Designing an antibody Fv against a DUF3791 domain-containing protein

The target is a DUF3791 domain-containing protein from Bacteroidales, with this sequence: MSVQRKPDMQHLPPDIDRILLGGRIGIIANAIAGKLDIDSVRALELFYESETCKHLHDKTTGLYLFGDLYIAEEFLQELQKRQ

The starting Fv, numbered sequentially along each chain, is: VH: QVQLVESGGGVVQPGRSLRLSCAASGFTFSDSHMHWIRQSPGKGLEWVAIIIKYTDTAYYADSVKGRFTISRDNSKNTLYLQMNSLRAEDTAVYYCAKNKDSDDPGLLVFGVWGQGTTVTVSS VL: DIQMTQSPSTLSTSVGDRVTITCRASQSVSNKLAWYQQKPGKAPKLLIYKASSLQSGVPSRFSGSGSGTEFTLTISSLQPDDFATYYCQQYDGPITFGQGTKLEIK

Folding the sequences together gives this model.
């Protein structure tokens, strides 16, 4: 019996979810960059530190169910409230 | 068969409040995201709010944030929309809708609609 | 907000015609687009989701295509039951609908 053939298979769903969410964050950051007229790397840094990003990773909020442009708009509204 | 029946519409003056109800049957109510959508001659179809299954987390259109509250009572299979500080532009037919079931979490489309209830906000 | 613009606003057609209705988004919404049919006095009914996926129970004469900013709904051979108003909806941003296209009998 080889239990070893199972450990890497059981990491696939969580690792795949993180990879897919990482791709979405790139799209979200590009949308933010366009709206704020800043470069994409700066938009990405701002987004990673945001409460919106925390809520995106927290499945109980349901934010991940929305499209990338919705999530970008949530971030922009969060940024306005800080000002 | 899935059924949604709205009630509670009426004629009210600006600044007043109204609560809409949506009675649901034919599906496991607590397992569905539920929405309110409204339709008016001037603005057409407008999404209003969603309540997320299980957690009851709510999201709102900007035009109603701070004035409207979506909620539900799973023991009664009933969805609610509390509408405060009503304005003339809130005049519409209000529909409740069940989100389409899917393995795709990003699918926000309205698989089943109620018949609608009319809200008129007029002086 | 993402504006959804439908064309034409009204289309006079005959039973048996091939009908194409267009929906344009003010920015890309990828494939996150749905189509609805609404008859007078009734709620809308879902026809198409994800731009081209046919909802269960919808006749196969309905089809959707497109991605990004331009989408079409096609009815391959119009039936009497198809005279209605059609709406597109995007769900990539805050949900918005097109203004509608009314199909009328010629």
């Amino acid at each position: 019996m080889s239990v070893q053939r199972k450990p890497d298979m059981q990491h696939l769903p969580p690792d795949i979810d993180r990879i897919l969410l990482g791709g979405r964050i790139g799209i979200i950051a590009n949308a933010i960059a366009g709206k704020l007229d800043i470069d994409s790397v700066r938009a990405l840094e701002l987004f990673y530190e945001s409460e919106t990003c925390k809520h995106l990773h927290d499945k109980t909020t349901g934010l991940y169910l929305f499209g990338d442009l919705y999530i970008a708009e949530e971030f922009l509204q969060e940024l306005q409230k800080r000002q | 068969q899935v059924q949604l029946v709205e009630s509670g519409g009426g004629v009210v003056q600006p600044g007043r409040s109204l609560r809409l109800s949506c009675a649901a049957s034919g599906f496991t109510f607590s397992d569905s995201h539920m929405h309110w959508i409204r339709q008016s001659p001037g603005k057409g179809l407008e999404w209003v709010a969603i309540i997320i299954k299980y957690t009851d987390t709510a999201y709102y259109a900007d035009s109603v944030k701070g004035r409207f509250t979506i909620s539900r009572d799973n023991s009664k299979n009933t969805l609610y929309l509390q509408m405060n500080s009503l304005r003339a532009e809130d005049t519409a037919v209000y529909y409740c809708a069940k989100n389409k079931d899917s393995d795709d979490p990003g699918l926000l489309v309205f698989g089943v609609w109620g018949q609608g209830t009319t809200v008129t906000v007029s002086s | 907000d993402i504006q959804m613009t439908q064309s034409p606003s009204t289309l006079s057609t005959s039973v048996g015609d091939r009908v194409t209705i267009t929906c344009r988004a003010s920015q890309s919404v990828s494939n996150k687009l749905a189509w609805y049919q609404q008859k007078p006095g009734k709620a809308p009914k879902l026809l198409i989701y994800k731009a081209s996926s046919l909802q269960s129970g919808v006749p196969s004469r309905f089809s959707g295509s497109g991605s990004g900013t331009e989408f079409t709904l096609t009815i391959s051979s119009l039936q009497p039951d198809d005279f209605a108003t059609y709406y597109c909806q995007q769900y990539d941003g805050p949900i918005t609908f097109g203004q509608g296209t009314k199909l009328e009998i010629k």

Every structure and binding outcome here is a computed prediction, and nothing has been measured.

What does VH T55W + VL S28W do to the starting design? VH T55 rests against target T60 and hydrogen bonds to its backbone, while VL S28 only grazes target L69. Computed binding goes down, so the starting design remains the running best. VH W55 still lies against T60 but makes no hydrogen bond, and VL W28 gains no real contact. Losing the threonine hydroxyl is a plausible cause, though the paired mutations cannot be judged separately.

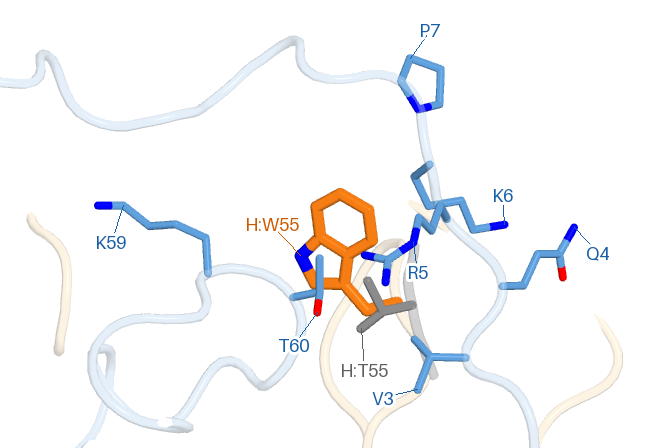
VH T55W near target K59, T60 and V3 to P7, with the old binder laid onto the new pose; in all close-ups the old side chain is gray, the new one orange and the target's residues blue. Here and below, any dashes link polar atoms that lie close in one sampled model; a bond that most other predictions lack is treated as absent in the text.

How does VH G106N fare, at a CDR-H3 glycine that just brushes target L65? It ranks about level with the running best and is not kept. The asparagine hydrogen bonds to the backbone of target F66, and VH L108 picks up target L65. However, VH I52 loses L65 and VH Y59 loses target Y70, so the gains and losses may cancel.

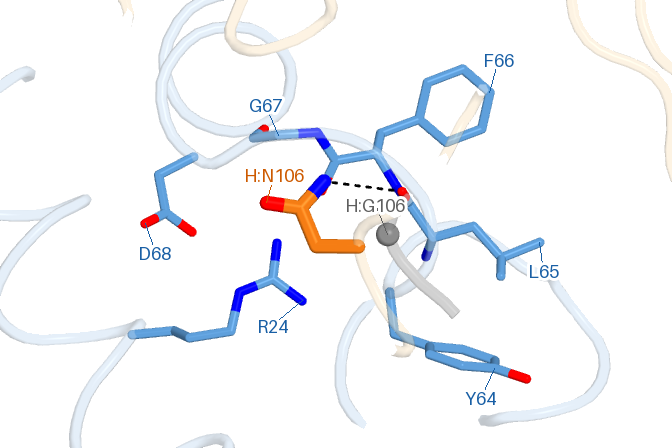
VH G106N with target R24 and Y64 to D68.

What happens with VH T57I + VL D92Q? VH T57 packs against target T61 and hydrogen bonds to the target's T60 backbone. VL D92 lies against target L69 and hydrogen bonds to the target's main chain from D68 to Y70. The pair is predicted to bind more tightly and becomes the running best. VH I57 gives up the hydrogen bond but keeps T61, which VH I52 now contacts in place of target L65. VL Q92 keeps the old interactions and adds a backbone-to-backbone bond with D68. Removing a negative charge beside the acidic D68 may help, as may the more hydrophobic side chain against T61, but neither mutation can take the credit alone.

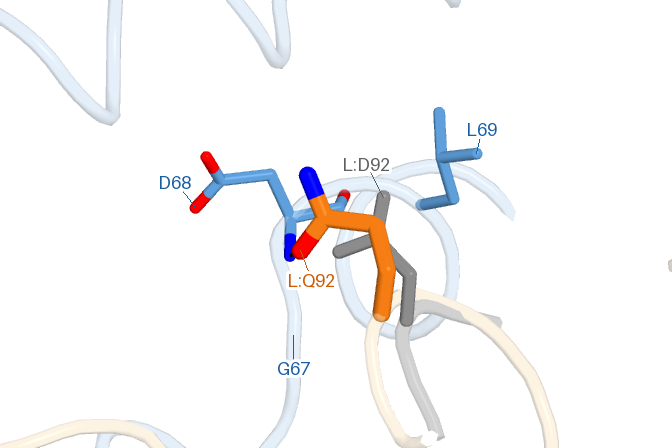
VL D92Q with target G67, D68 and L69.

What comes of VH A58K, at a CDR-H2 position with no steady contact to the target? Computed binding goes up, and the lysine joins the running best. It makes no steady contact either, so the contacts do not explain the gain. An effect on the loop's shape or a longer-range attraction to acidic target residues is possible.

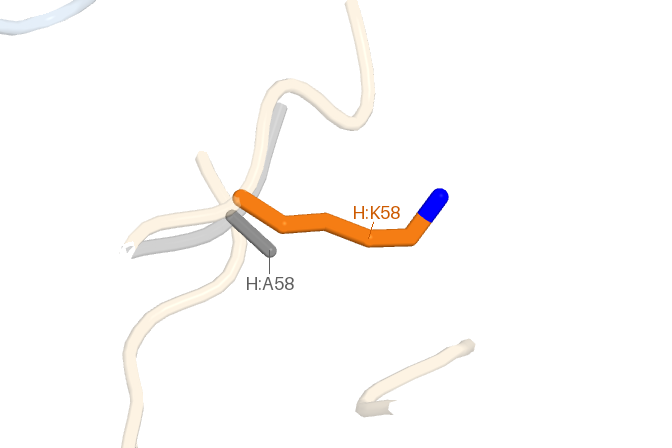
VH A58K, with no target residue close enough to be drawn.

How does the design respond to VH Y54G, where the tyrosine has no lasting contact with the target? Predicted binding is about the same, and the running best keeps its tyrosine. The glycine also stays clear of the target, which suggests that this ring contributes little to the interface.

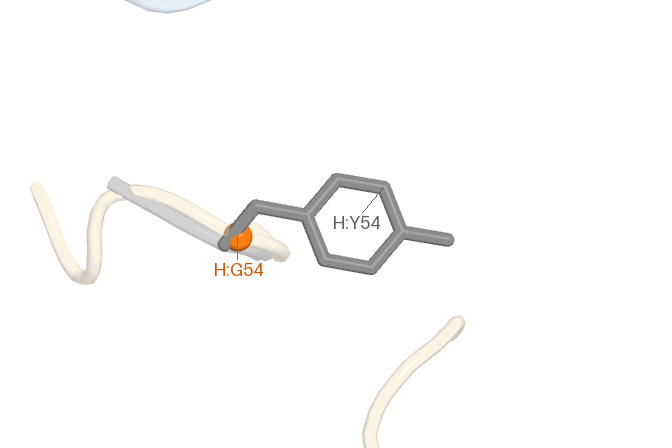
VH Y54G, with no target residue near enough to show.

What is the effect of VH N99H, at a CDR-H3 residue that makes no consistent target contact? The design ranks higher, and the mutation is carried forward. The histidine touches target L65 only lightly. Elsewhere, VH I50 packs against target F66 and VL Q92 gains a hydrogen bond to target D68, while VH L108 lets go of L65. With so little direct contact, the ring may act by helping its neighbours settle around the target's loop.

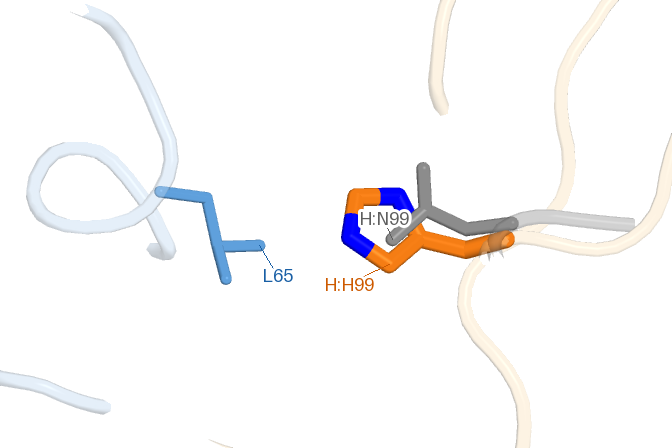
VH N99H with target L65.

Where does VH I52V lead, given that the isoleucine now sits against target T61 and G62? Computed binding holds about steady, and the running best is unchanged. Valine reaches both residues, and VH H99 moves more firmly against target L65. Either branched hydrophobic side chain appears able to cover this spot.

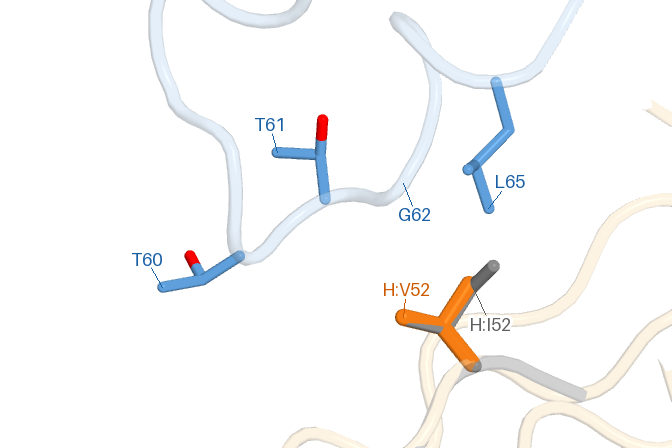
VH I52V with target T60, T61, G62 and L65.

What does the next round, VL S28D + VL Q92H, bring? VL S28 skims target L69. VL Q92 pairs with the target's backbone from D68 to Y70, makes further hydrogen bonds to D68, and packs against D68 and L69. The pair ranks about the same and is set aside. VL D28 remains at the fringe. VL H92 keeps the backbone pairing and the packing but drops the extra bonds, and VL K32 loses target G67. This suggests that the main chain at VL 92 matters more than glutamine's side-chain bonds.

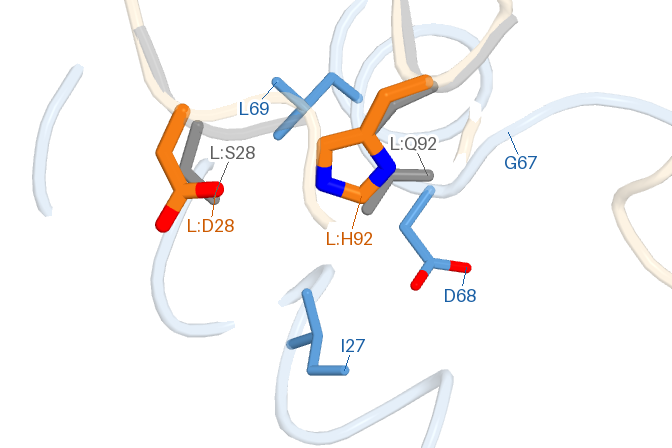
VL Q92H and VL S28D with target I27, G67, D68 and L69.

What follows from VH I57Y, at the isoleucine resting on target T61? The design is predicted to bind about as tightly as before, so isoleucine stays. Tyrosine covers the same threonine without finding a new partner, and a hydrogen bond from VL Q92 to target D68 disappears. The position seems to have room for a ring but little use for the extra surface.

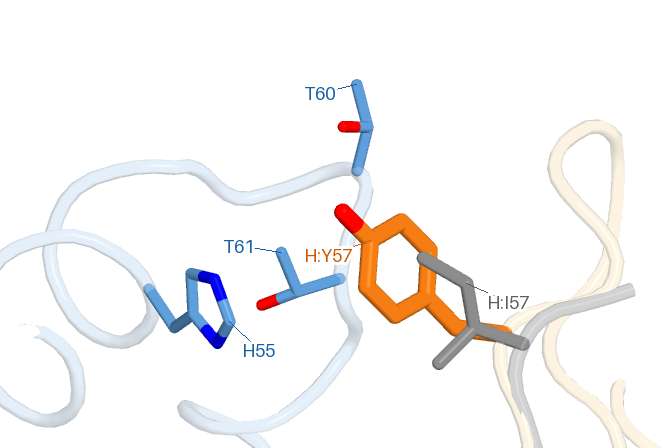
VH I57Y with target H55, T60 and T61.

How does VL S28L perform, where the serine makes only glancing contact with target L69? The ranking hardly moves, and the mutation is not adopted. Leucine gets no better hold on L69 than tryptophan or aspartate did, so this position probably lies too far out to add useful packing.

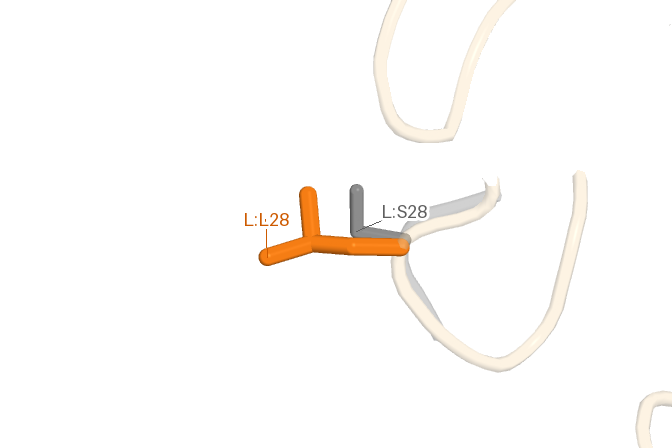
VL S28L, with the old binder laid onto the new pose and no target residue close enough to be drawn.

What about VH T55I + VL G93V? VH T55 still contacts target T60 and bonds to its backbone, and VL G93 lightly touches target L69 and Y70. Computed binding goes down sharply, and the running best stands. VH I55 keeps the packing but has no hydroxyl for the hydrogen bond. VL V93 presses against target L69 and E73. VL P94 gains target F66, but VH W47 and VH I50 both lose it, and VH Y59 loses target T61. The valine may push the target out of its seat, the missing bond may loosen it, or both. Each design that replaces VH T55 ranks lower, but each also carries a second mutation.

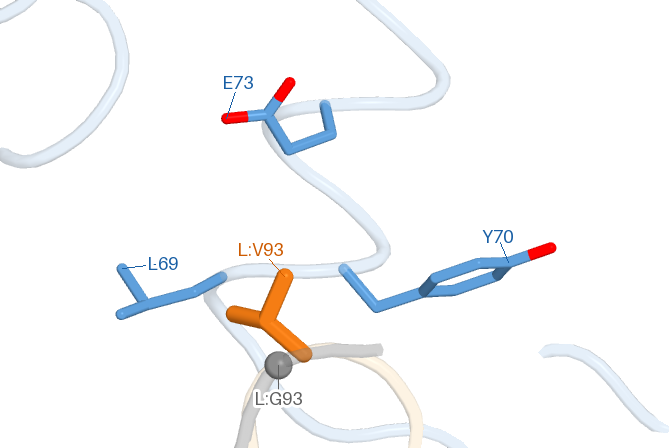
VL G93V with target L69, Y70 and E73, the old binder laid onto the new pose.

What results from VH D104I, at an aspartate on the edge of target Y64 and L65? Predicted binding stays much as it was, and the aspartate is retained. Isoleucine touches the same residues just as faintly, while VH Y59 loses target T61 and VL Q92 loses a bond to target D68. The side chain is probably too distant for hydrophobicity to pay.

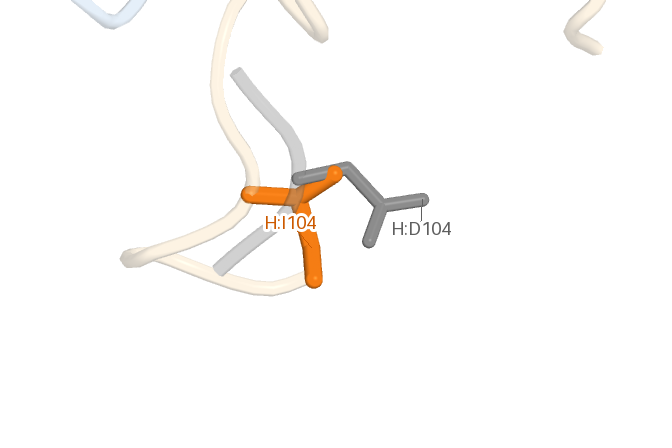
VH D104I, with no target residue near enough to appear.

How does VH L108I compare, at a leucine packed against target F66? It ranks alongside the running best and does not replace it. Isoleucine contacts target L65 as well as F66, but VL Q92 loses its packing and a hydrogen bond at target D68. Both isomers seem to suit this hydrophobic patch.

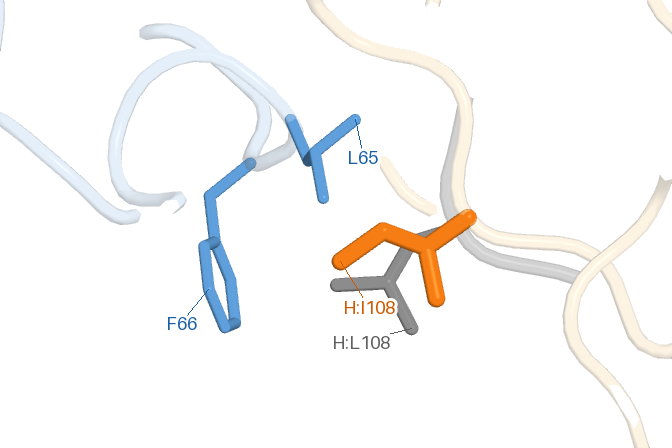
VH L108I with target L65 and F66.

What does VH P105Y + VL P94K change, when these prolines lie against target Y64 and Y70 respectively? Computed binding is roughly unchanged, and both prolines stay. VH Y105 keeps Y64 and spreads onto target D17, L21, R24 and K59, while VL K94 still meets Y70. VH H99 gains packing on target L65, and VH Y59 loses target T61. The wider contact may be offset by the loss of proline's rigidity, or one mutation may mask the other.

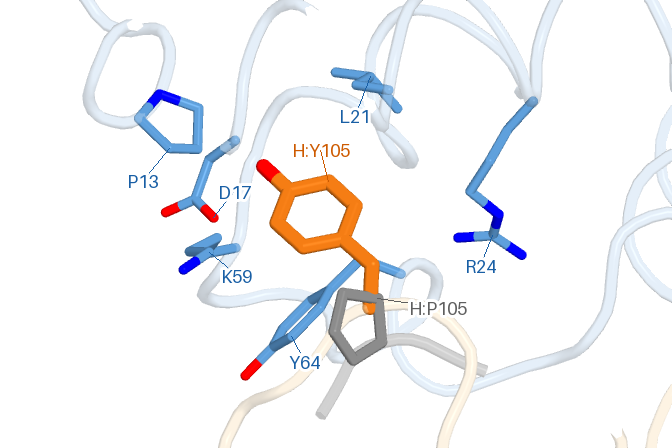
VH P105Y with target P13, D17, L21, R24, K59 and Y64.

What happens with VH H99E, where the histidine sits just within reach of target L65? The design is predicted to bind far more weakly, so histidine stays. Glutamate makes no steady target contact. VH D62 gains a hydrogen bond to target Q77, but VH I50 loses target F66, VH L107 loses its backbone bond with L65, and VL K32 loses target G67. A negative charge near this hydrophobic stretch may disturb the surrounding loops. That would fit the order at this position, with histidine ahead of neutral asparagine and far ahead of glutamate.

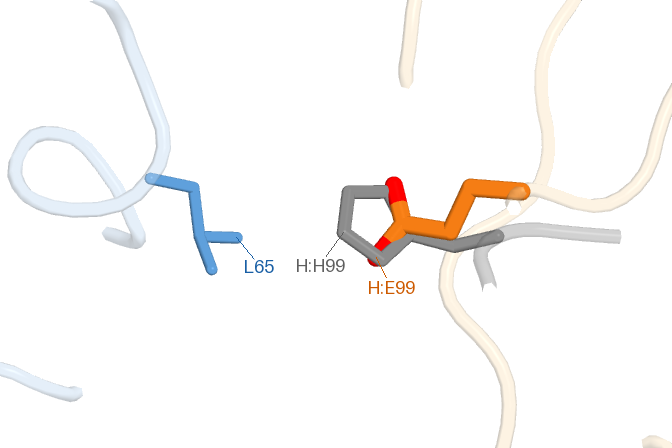
VH H99E with target L65.

The best design overall carries VH T57I + VH A58K + VH N99H + VL D92Q. It ranks far higher than the start, and its interface is predicted with confidence. Its sequence is: VH: QVQLVESGGGVVQPGRSLRLSCAASGFTFSDSHMHWIRQSPGKGLEWVAIIIKYTDIKYYADSVKGRFTISRDNSKNTLYLQMNSLRAEDTAVYYCAKHKDSDDPGLLVFGVWGQGTTVTVSS VL: DIQMTQSPSTLSTSVGDRVTITCRASQSVSNKLAWYQQKPGKAPKLLIYKASSLQSGVPSRFSGSGSGTEFTLTISSLQPDDFATYYCQQYQGPITFGQGTKLEIK

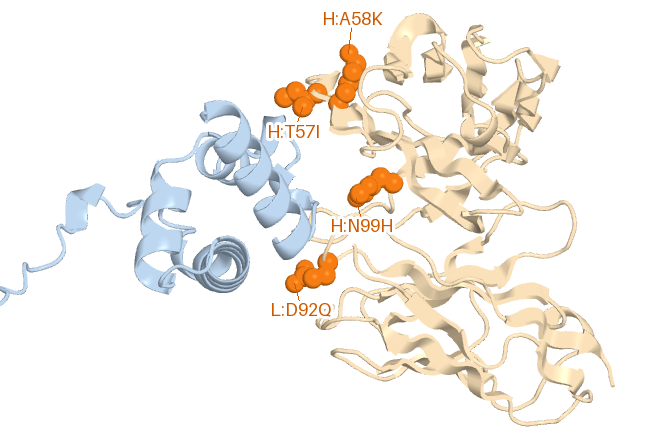
The whole final complex, with the target pale blue, the binder pale orange and the side chains that differ from the start as orange spheres.

The predictions favor a binder that cradles the target from T60 to Y70. Target F66 sits among hydrophobic side chains at VH W47, I50, Y59 and L108, with isoleucine also accepted at VH 108. Target L65 meets VH H33, and target Y64 and Y70 rest against VH P105 and VL P94. Target T61 suits isoleucine or valine at VH 52 and isoleucine or tyrosine at VH 57, while VH T55 and Y59 supply hydrogen bonds to the target's backbone at T60 and T61.

Much of the remaining modelled grip comes from main-chain pairing: VH G106 and L107 with the target's Y64 and L65 stretch, and VL Y91 and Q92 with its G67 to Y70 stretch. The higher-ranking designs have glutamine or histidine at VL 92, histidine at VH 99 and, for reasons the contacts leave open, lysine at VH 58. The predictions argue against glutamate at VH 99 and, less certainly, against replacing the threonine at VH 55 or adding bulk at VL G93. They show no benefit from hydrophobic side chains at the peripheral VL 28 and VH 104.